Biochemist: The target is an SRPBCC family protein from Actinomycetes, possibly one domain of it, and the parent is a 65-residue minibinder.

Target sequence: MAIVEKSTILGASADAVWAAVKTPSAFRRVTRGLVMMPVIRNRTDEWQLGETVVGWVFLFGFIPFSRHHLHVASISEDSRTLTSQERGGVVRKWNHDIVVTPVNESQCEYLDRIDISAGLLTPLIVVYAHWFYRMRQRRWRVLAKELKP

Starting design: SEALRKSLRAAKKMLKEKSAAFKAARKALRNGKDDPATIELVIELMSQVPNLFWIVKIFDPILNN

Structure prediction before any mutation:
């Protein structure tokens, strides 16, 4: 069991970022070139509380990496928090919290917190998670510049 | 680190074991053994073997350079 936590300042309001966080469209934008999940490729509606998505995740768009399960466990408007419970391949637990906190009218703090269990493989998965969320948060910083108030 | 190299050794051992099991399960399926247990085993191993393969492939050069 291990915790990976990373945060970054985004150049958009907390409300604009939170609206994006609730969409698979933003998920695809911030993971483009890192992973691709065909089952949500054309999805336009918001994440729904209690839904479960199952499908293959491809590294770099073409490498079949794992068959992933993602369950939307909570969506809190009051705390701008989205929680998913995920698993796939050798990863038995990948519980992911996204928290968006206002800094000022034009900036917010975006936090990813991941609780990981992969048995003896957990140290390797933790290194992967640090890399993945570093890259994903860089993509969020780019996306935030495109969001309109 | 020693924890990461130990984890990689575990991943390599798991990959070897699960790859052999996957090959055997696929052969059983091709030979007409399509009972629910064989099908579930193929599906489970299909979920795990590619993931293990790529974990080893990515980390082996990093930890052994």
């Amino acid at each position: 069991m291990a915790i990976v936590e990373k945060s970054t300042i985004l150049g958009a309001s907390a409300d604009a970022v939170w609206a994006a966080v609730k969409t698979p469209s933003a998920f695809r934008r911030v993971t483009r070139g890192l992973v691709m999940m065909p089952v949500i490729r054309n999805r336009t509606d918001e994440w729904q509380l209690g839904e479960t998505v199952v499908g293959w995740v491809f590294l770099f768009g073409f490498i079949p990496f794992s068959r992933h399960h993602l369950h939307v466990a909570s969506i809190s408007e009051d705390s701008r928090t989205l929680t998913s419970q995920e698993r796939g391949g050798v990863v038995r637990k990948w519980n992911h919290d996204i928290v968006v906190t206002p800094v000022n009218e034009s900036q917010c703090e975006y936090l990813d917190r991941i609780d990981i269990s992969a048995g003896l493989l957990t140290p390797l998965i933790v290194v992967y998670a640090h890399w993945f969320y570093r890259m994903r948060q860089r993509r969020w910083r780019v996306l935030a510049k495109e969001l309109k108030p | 680190s020693e924890a990461l190299r130990k984890s990689l050794r575990a991943a390599k051992k798991m990959l070897k074991e699960k790859s052999a099991a996957f090959k055997a399960a696929r052969k059983a399926l091709r030979n007409g053994k399509d009972d629910p247990a064989t099908i579930e085993l193929v599906i489970e191993l299909m979920s795990q073997v590619p993931n293990l393969f790529w974990i080893v492939k990515i980390f082996d050069p990093i930890l052994n350079n």

Structures and binding changes alike are computed: each variant is judged by how a structure prediction model rates its interface, and nothing here is measured. The first candidate puts serine in place of Leu8, in the binder's helix 1. How does it fare?

Structural biologist: It scores far below the parent, which stays as it is. Leu8 makes only light contact with the target's Leu124. With Ser8 the model settles on no definite placement, so there are no new contacts to read. Serine is smaller and polar, and losing a greasy side chain here probably costs more than that one light contact suggests.

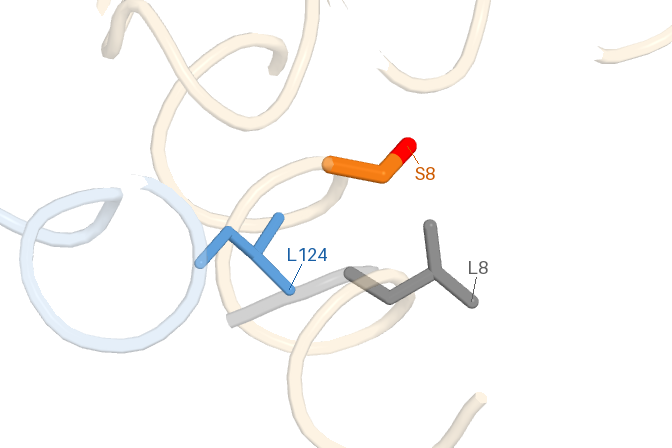
Close-up of serine (orange) in place of Leu8 (gray), laid onto the parent's pose, with the target's Leu124 in blue. In every panel, a dashed line is a polar contact in that particular model; the text follows the consensus of the predictions, so the two can differ.

Biochemist: What about isoleucine in place of Leu4, near the start of the same helix?

Structural biologist: That candidate comes out behind in the prediction, so Leu4 is kept. Leu4 rests against the target's Pro123, Leu124 and Val127, whereas Ile4 keeps only Val127. The two side chains are equally greasy and equal in size, so the difference probably lies in shape: the isoleucine branches closer to the backbone and seems to cover this patch less well.

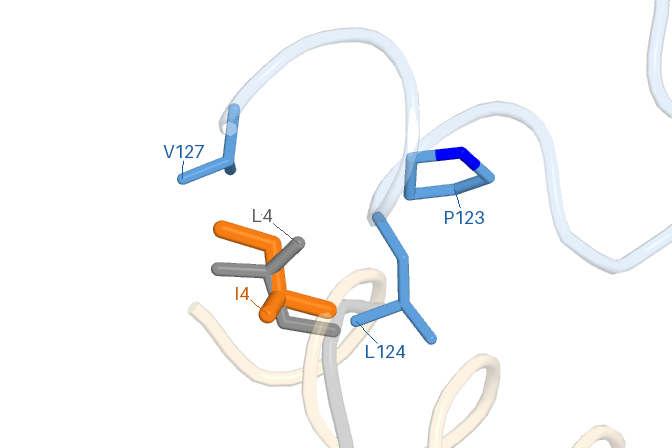
Close-up of isoleucine in place of Leu4, with the target's Pro123, Leu124 and Val127.

Biochemist: Now the far end of helix 2: methionine in place of Phe59.

Structural biologist: Predicted affinity hardly moves, and the parent is retained. Phe59 lies against the target's Leu124 and Val127; Met59 holds on to Leu124 but loses Val127. Both side chains are large and nonpolar, which may be why the swap is tolerated.

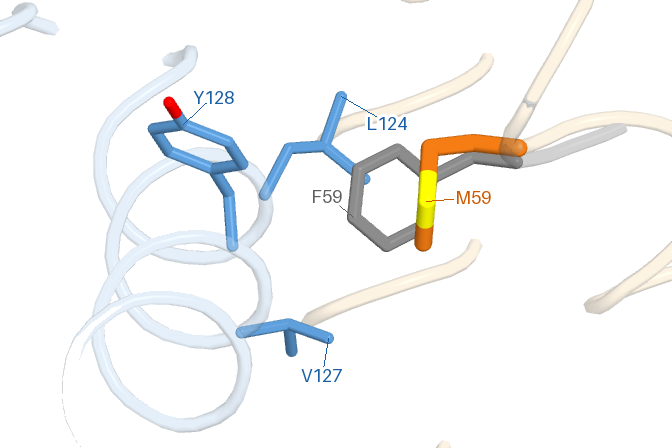
Close-up of methionine in place of Phe59, with the target's Leu124, Val127 and Tyr128.

Biochemist: Back in helix 1, the next mutation is valine in place of Ala10.

Structural biologist: It scores level with the parent, so alanine stays. Ala10 sits on the target's Leu120, and the larger Val10 reaches Leu121 as well. Elsewhere, the binder's Pro50 now meets the target's Trp56. These extra nonpolar contacts bring no predicted gain, and the contacts don't show why.

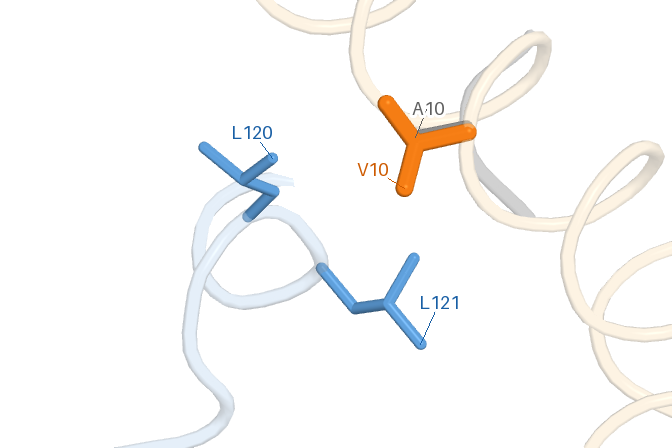
Close-up of valine in place of Ala10, with the target's Leu120 and Leu121.

Biochemist: In helix 2, how does phenylalanine in place of Leu52 do?

Structural biologist: It underperforms badly in silico, and the parent stands. Leu52 nestles against the target's Val90. For Phe52 the model finds no placement it trusts, so the loss can't be traced to particular contacts. Phenylalanine is bulkier, and a lack of room is a reasonable guess.

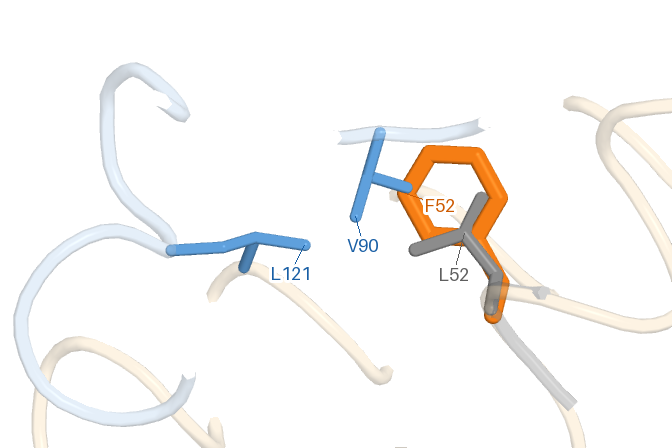
Close-up of phenylalanine in place of Leu52, with the target's Val90 and Leu121.

Biochemist: Three residues further along, glutamate replaces Ile55.

Structural biologist: There is a large predicted loss, and Ile55 remains. The isoleucine rests on the target's Phe65, but with Glu55 no reliable pose emerges. The likely reason is charge: glutamate would put a negative group where a greasy side chain had faced an aromatic ring.

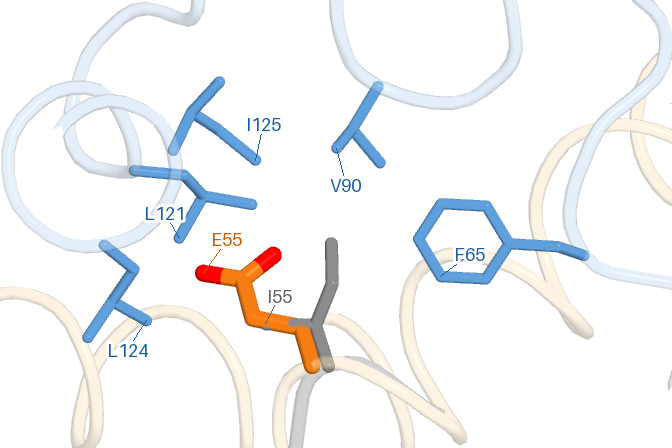
Close-up of glutamate in place of Ile55, laid onto the parent's pose, with the target's Phe65, Val90, Leu121, Leu124 and Ile125.

Biochemist: The next candidate has glutamine in place of Asn51, also in helix 2.

Structural biologist: It comes out far ahead in the prediction and becomes the new parent. Asn51 pairs backbone to backbone with the target's Phe65, while its side chain hydrogen-bonds to the backbone of Phe65 and Val90 and touches Ser66 and Gly89. Gln51 keeps the backbone pairing, but its side chain now bonds to the backbone of Gly88 and Val90 and also lies against Phe65, Ser66 and Gly89. Nearby, the binder's Met46 gains Trp56, Ser47 gains a hydrogen bond to the backbone of Arg67, and Gln48 gains Gly89, though Ile55 loses Phe65. Glutamine carries the same amide on a longer chain, and that extra reach probably helps.

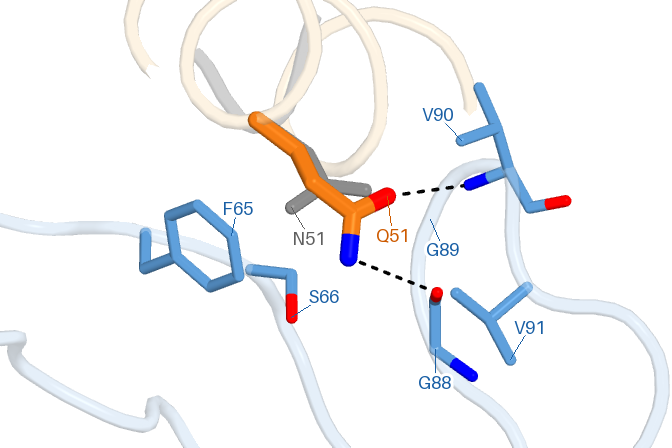
Close-up of glutamine in place of Asn51, with the target's Phe65, Ser66, Gly88, Gly89, Val90 and Val91.

Biochemist: With Gln51 in the parent, lysine goes in place of Ala24, in helix 1.

Structural biologist: The score is essentially unchanged, and Ala24 stays. Neither residue has a steady contact with the target, so the added positive charge probably has little there to act on.

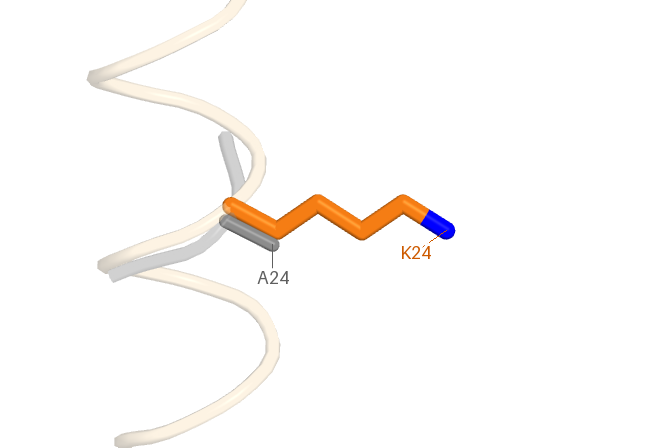
Close-up of lysine in place of Ala24, with no target residue close enough to be drawn.

Biochemist: Position 8 comes up again, this time with tryptophan in place of Leu8.

Structural biologist: This one scores below the parent, and leucine is kept. Trp8 makes firmer contact with the target's Leu124 than Leu8 does, yet the prediction still drops. Tryptophan is much larger, so its bulk may cost more than the added contact returns.

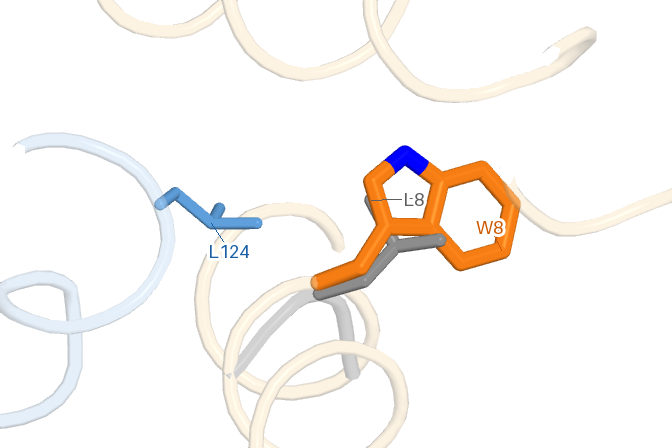
Close-up of tryptophan in place of Leu8, with the target's Leu124.

Biochemist: And a smaller aromatic at the same place, phenylalanine for Leu8?

Structural biologist: Predicted affinity falls here too, so the parent is unchanged. Phe8 touches Leu124 as lightly as leucine does, and the binder's Ile55 even regains the target's Phe65. The contacts therefore don't explain the loss, though excess size is again a possible cause.

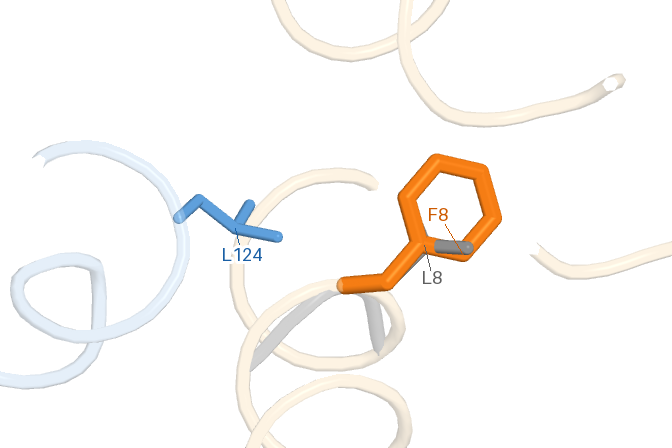
Close-up of phenylalanine in place of Leu8, with the target's Leu124.

Biochemist: Phenylalanine in place of Leu52 is also tried again, now alongside Gln51.

Structural biologist: It again falls far behind the parent, which keeps Leu52. This time there is a pose to read. Phe52 touches the target's Val90 and adds Leu121, while the binder's Met14 gains Leu120 and Ile55 gains Phe65. Against that, Met46 loses Trp56, and Ser47 loses its hydrogen bonds to the backbone of Arg67 and Gly89. The larger ring may be disturbing its neighbours in helix 2.

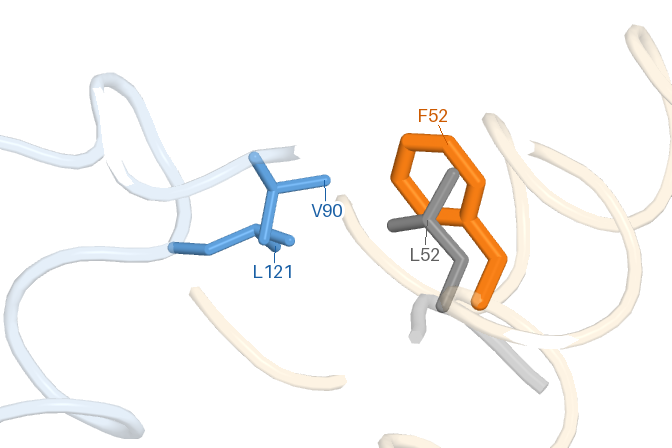
Close-up of phenylalanine in place of Leu52 in the Gln51 parent, with the target's Val90 and Leu121.

Biochemist: Next to Gln51, threonine replaces Pro50.

Structural biologist: The candidate outperforms the parent in silico and takes its place. Pro50 only grazes the target's Pro64 and Phe65, whereas Thr50 sits firmly against both and adds Trp56. Other binder residues gain contacts too: Ala11 with Leu121, Met14 with Val90, and Ser47 with Trp56. Threonine is small and has both a methyl and a hydroxyl group, which may suit this mixed, partly aromatic surface.

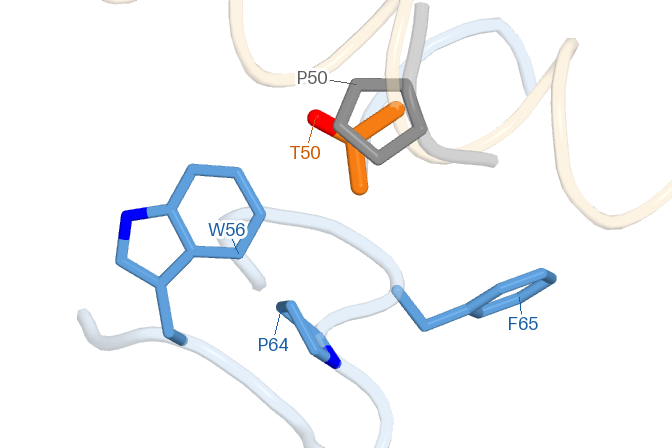
Close-up of threonine in place of Pro50, with the target's Trp56, Pro64 and Phe65.

Biochemist: The parent now carries Gln51 and Thr50. What does glutamate do in place of Ile43, near the start of helix 2?

Structural biologist: It makes no real difference to the prediction, so Ile43 stays. Ile43 lies along the target's Arg67, but Glu43 makes only slight contact with it. Opposite charges could attract, yet the model shows no close pairing, which fits the flat result.

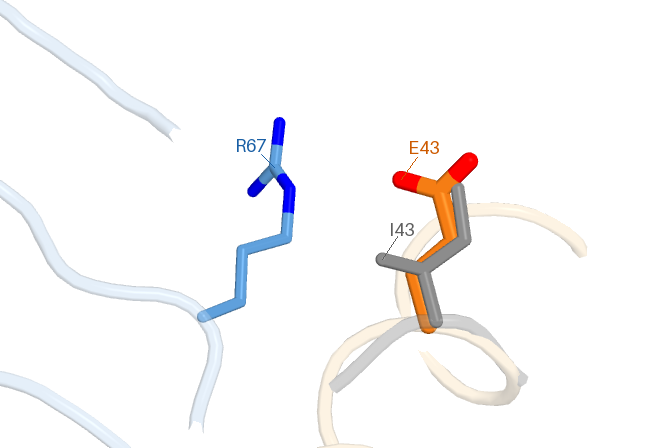
Close-up of glutamate in place of Ile43, with the target's Arg67.

Biochemist: The same residue type is then tried in place of Ser47, one turn on.

Structural biologist: Here glutamate scores below the parent, and serine is retained. Ser47 touches the target's Trp56 and Arg67 and hydrogen-bonds to Arg67's backbone. Glu47 keeps all of that, adds Ser66 and Gly89, and gains a bond to Gly89's backbone; Gln51 also gains Val90. But Ala11 loses Leu121, Met14 loses Val90 and Ile43 loses Arg67. The longer, charged side chain may win locally while upsetting the wider fit.

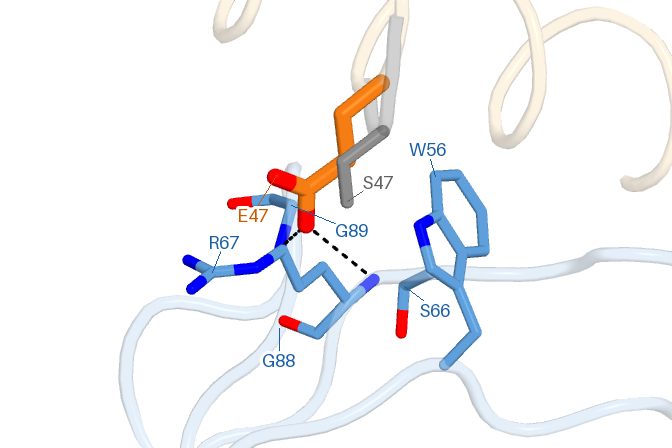
Close-up of glutamate in place of Ser47, with the target's Trp56, Ser66, Arg67, Gly88 and Gly89.

Biochemist: What if isoleucine takes the place of Gln51?

Structural biologist: Predicted affinity drops sharply, and Gln51 is kept. Ile51 preserves the backbone pairing with the target's Phe65 and its contacts with Phe65, Ser66 and Gly89, and adds Val90. It can't make the side-chain hydrogen bonds to the backbone of Gly88 and Val90. Ile55 gains Leu124 and Ile125, while Ala11 loses Leu121, Met14 loses Val90 and Ser47 loses Trp56. Isoleucine differs from glutamine in both polarity and shape, and this candidate alone can't say which matters more.

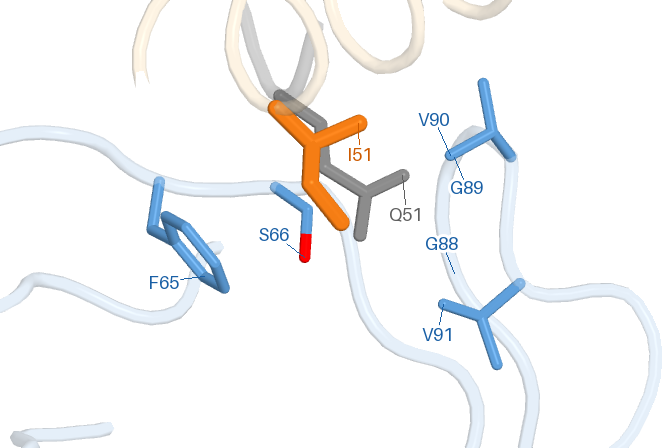
Close-up of isoleucine in place of Gln51, with the target's Phe65, Ser66, Gly88, Gly89, Val90 and Val91.

Biochemist: Then methionine in place of Gln51, which is nonpolar but unbranched.

Structural biologist: It scores about even with the parent, which remains unchanged. Met51 also gives up the side-chain hydrogen bonds, but it keeps the backbone pairing and touches Val90 and Val91 besides Phe65, Ser66 and Gly89. Ala11, Met14 and Ile55 lose their contacts with Leu121, Val90 and Phe65. Since methionine holds level without those hydrogen bonds, their loss alone probably doesn't explain the isoleucine result; a long, slender shape seems to matter.

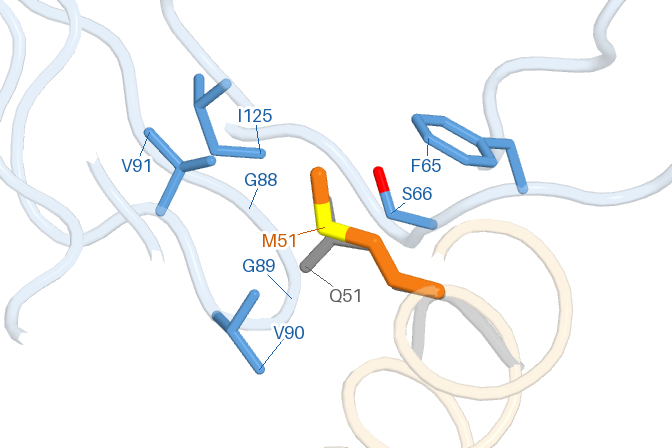
Close-up of methionine in place of Gln51, with the target's Phe65, Ser66, Gly88, Gly89, Val90, Val91 and Ile125.

Biochemist: So which design finishes on top?

Structural biologist: The parent with Gln51 and Thr50, which is predicted to bind far better than the starting design.

Final design: SEALRKSLRAAKKMLKEKSAAFKAARKALRNGKDDPATIELVIELMSQVTQLFWIVKIFDPILNN

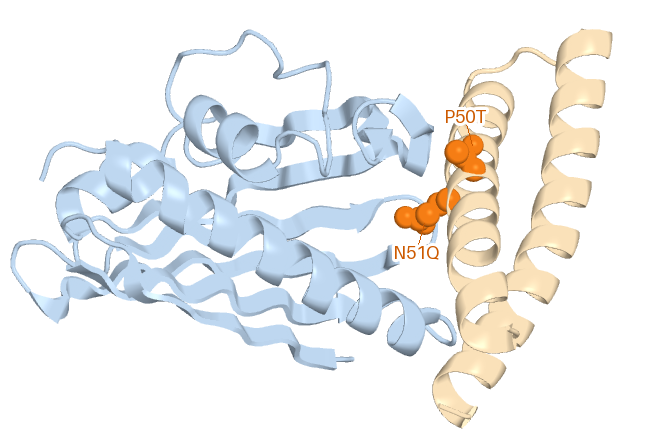
The whole final complex, target in pale blue and binder in pale orange, with the side chains that differ from the start as orange spheres.

Biochemist: What does this target want from a binder?

Structural biologist: The predictions favor two helices with different jobs. Helix 1 offers greasy side chains to the target's stretch from Leu120 to Val127. Leucine is preferred to isoleucine at position 4, and at position 8 it beats serine, phenylalanine and tryptophan, so both polarity and extra bulk look risky there.

Helix 2 covers Trp56, the strand from Ile63 to Arg67, and Gly88 to Val90. Position 51 wants a long, unbranched side chain: glutamine and methionine score alike, ahead of asparagine and isoleucine. Threonine is favored over proline at 50, and small serine over glutamate at 47. Position 52 should stay leucine, since phenylalanine fails twice, and 55 should avoid negative charge.

Positions 10, 24, 43 and 59 each tolerate the one change tried, so they offer some freedom. Above all, added contacts are not a reliable guide: several candidates gain them and still score no better, or worse.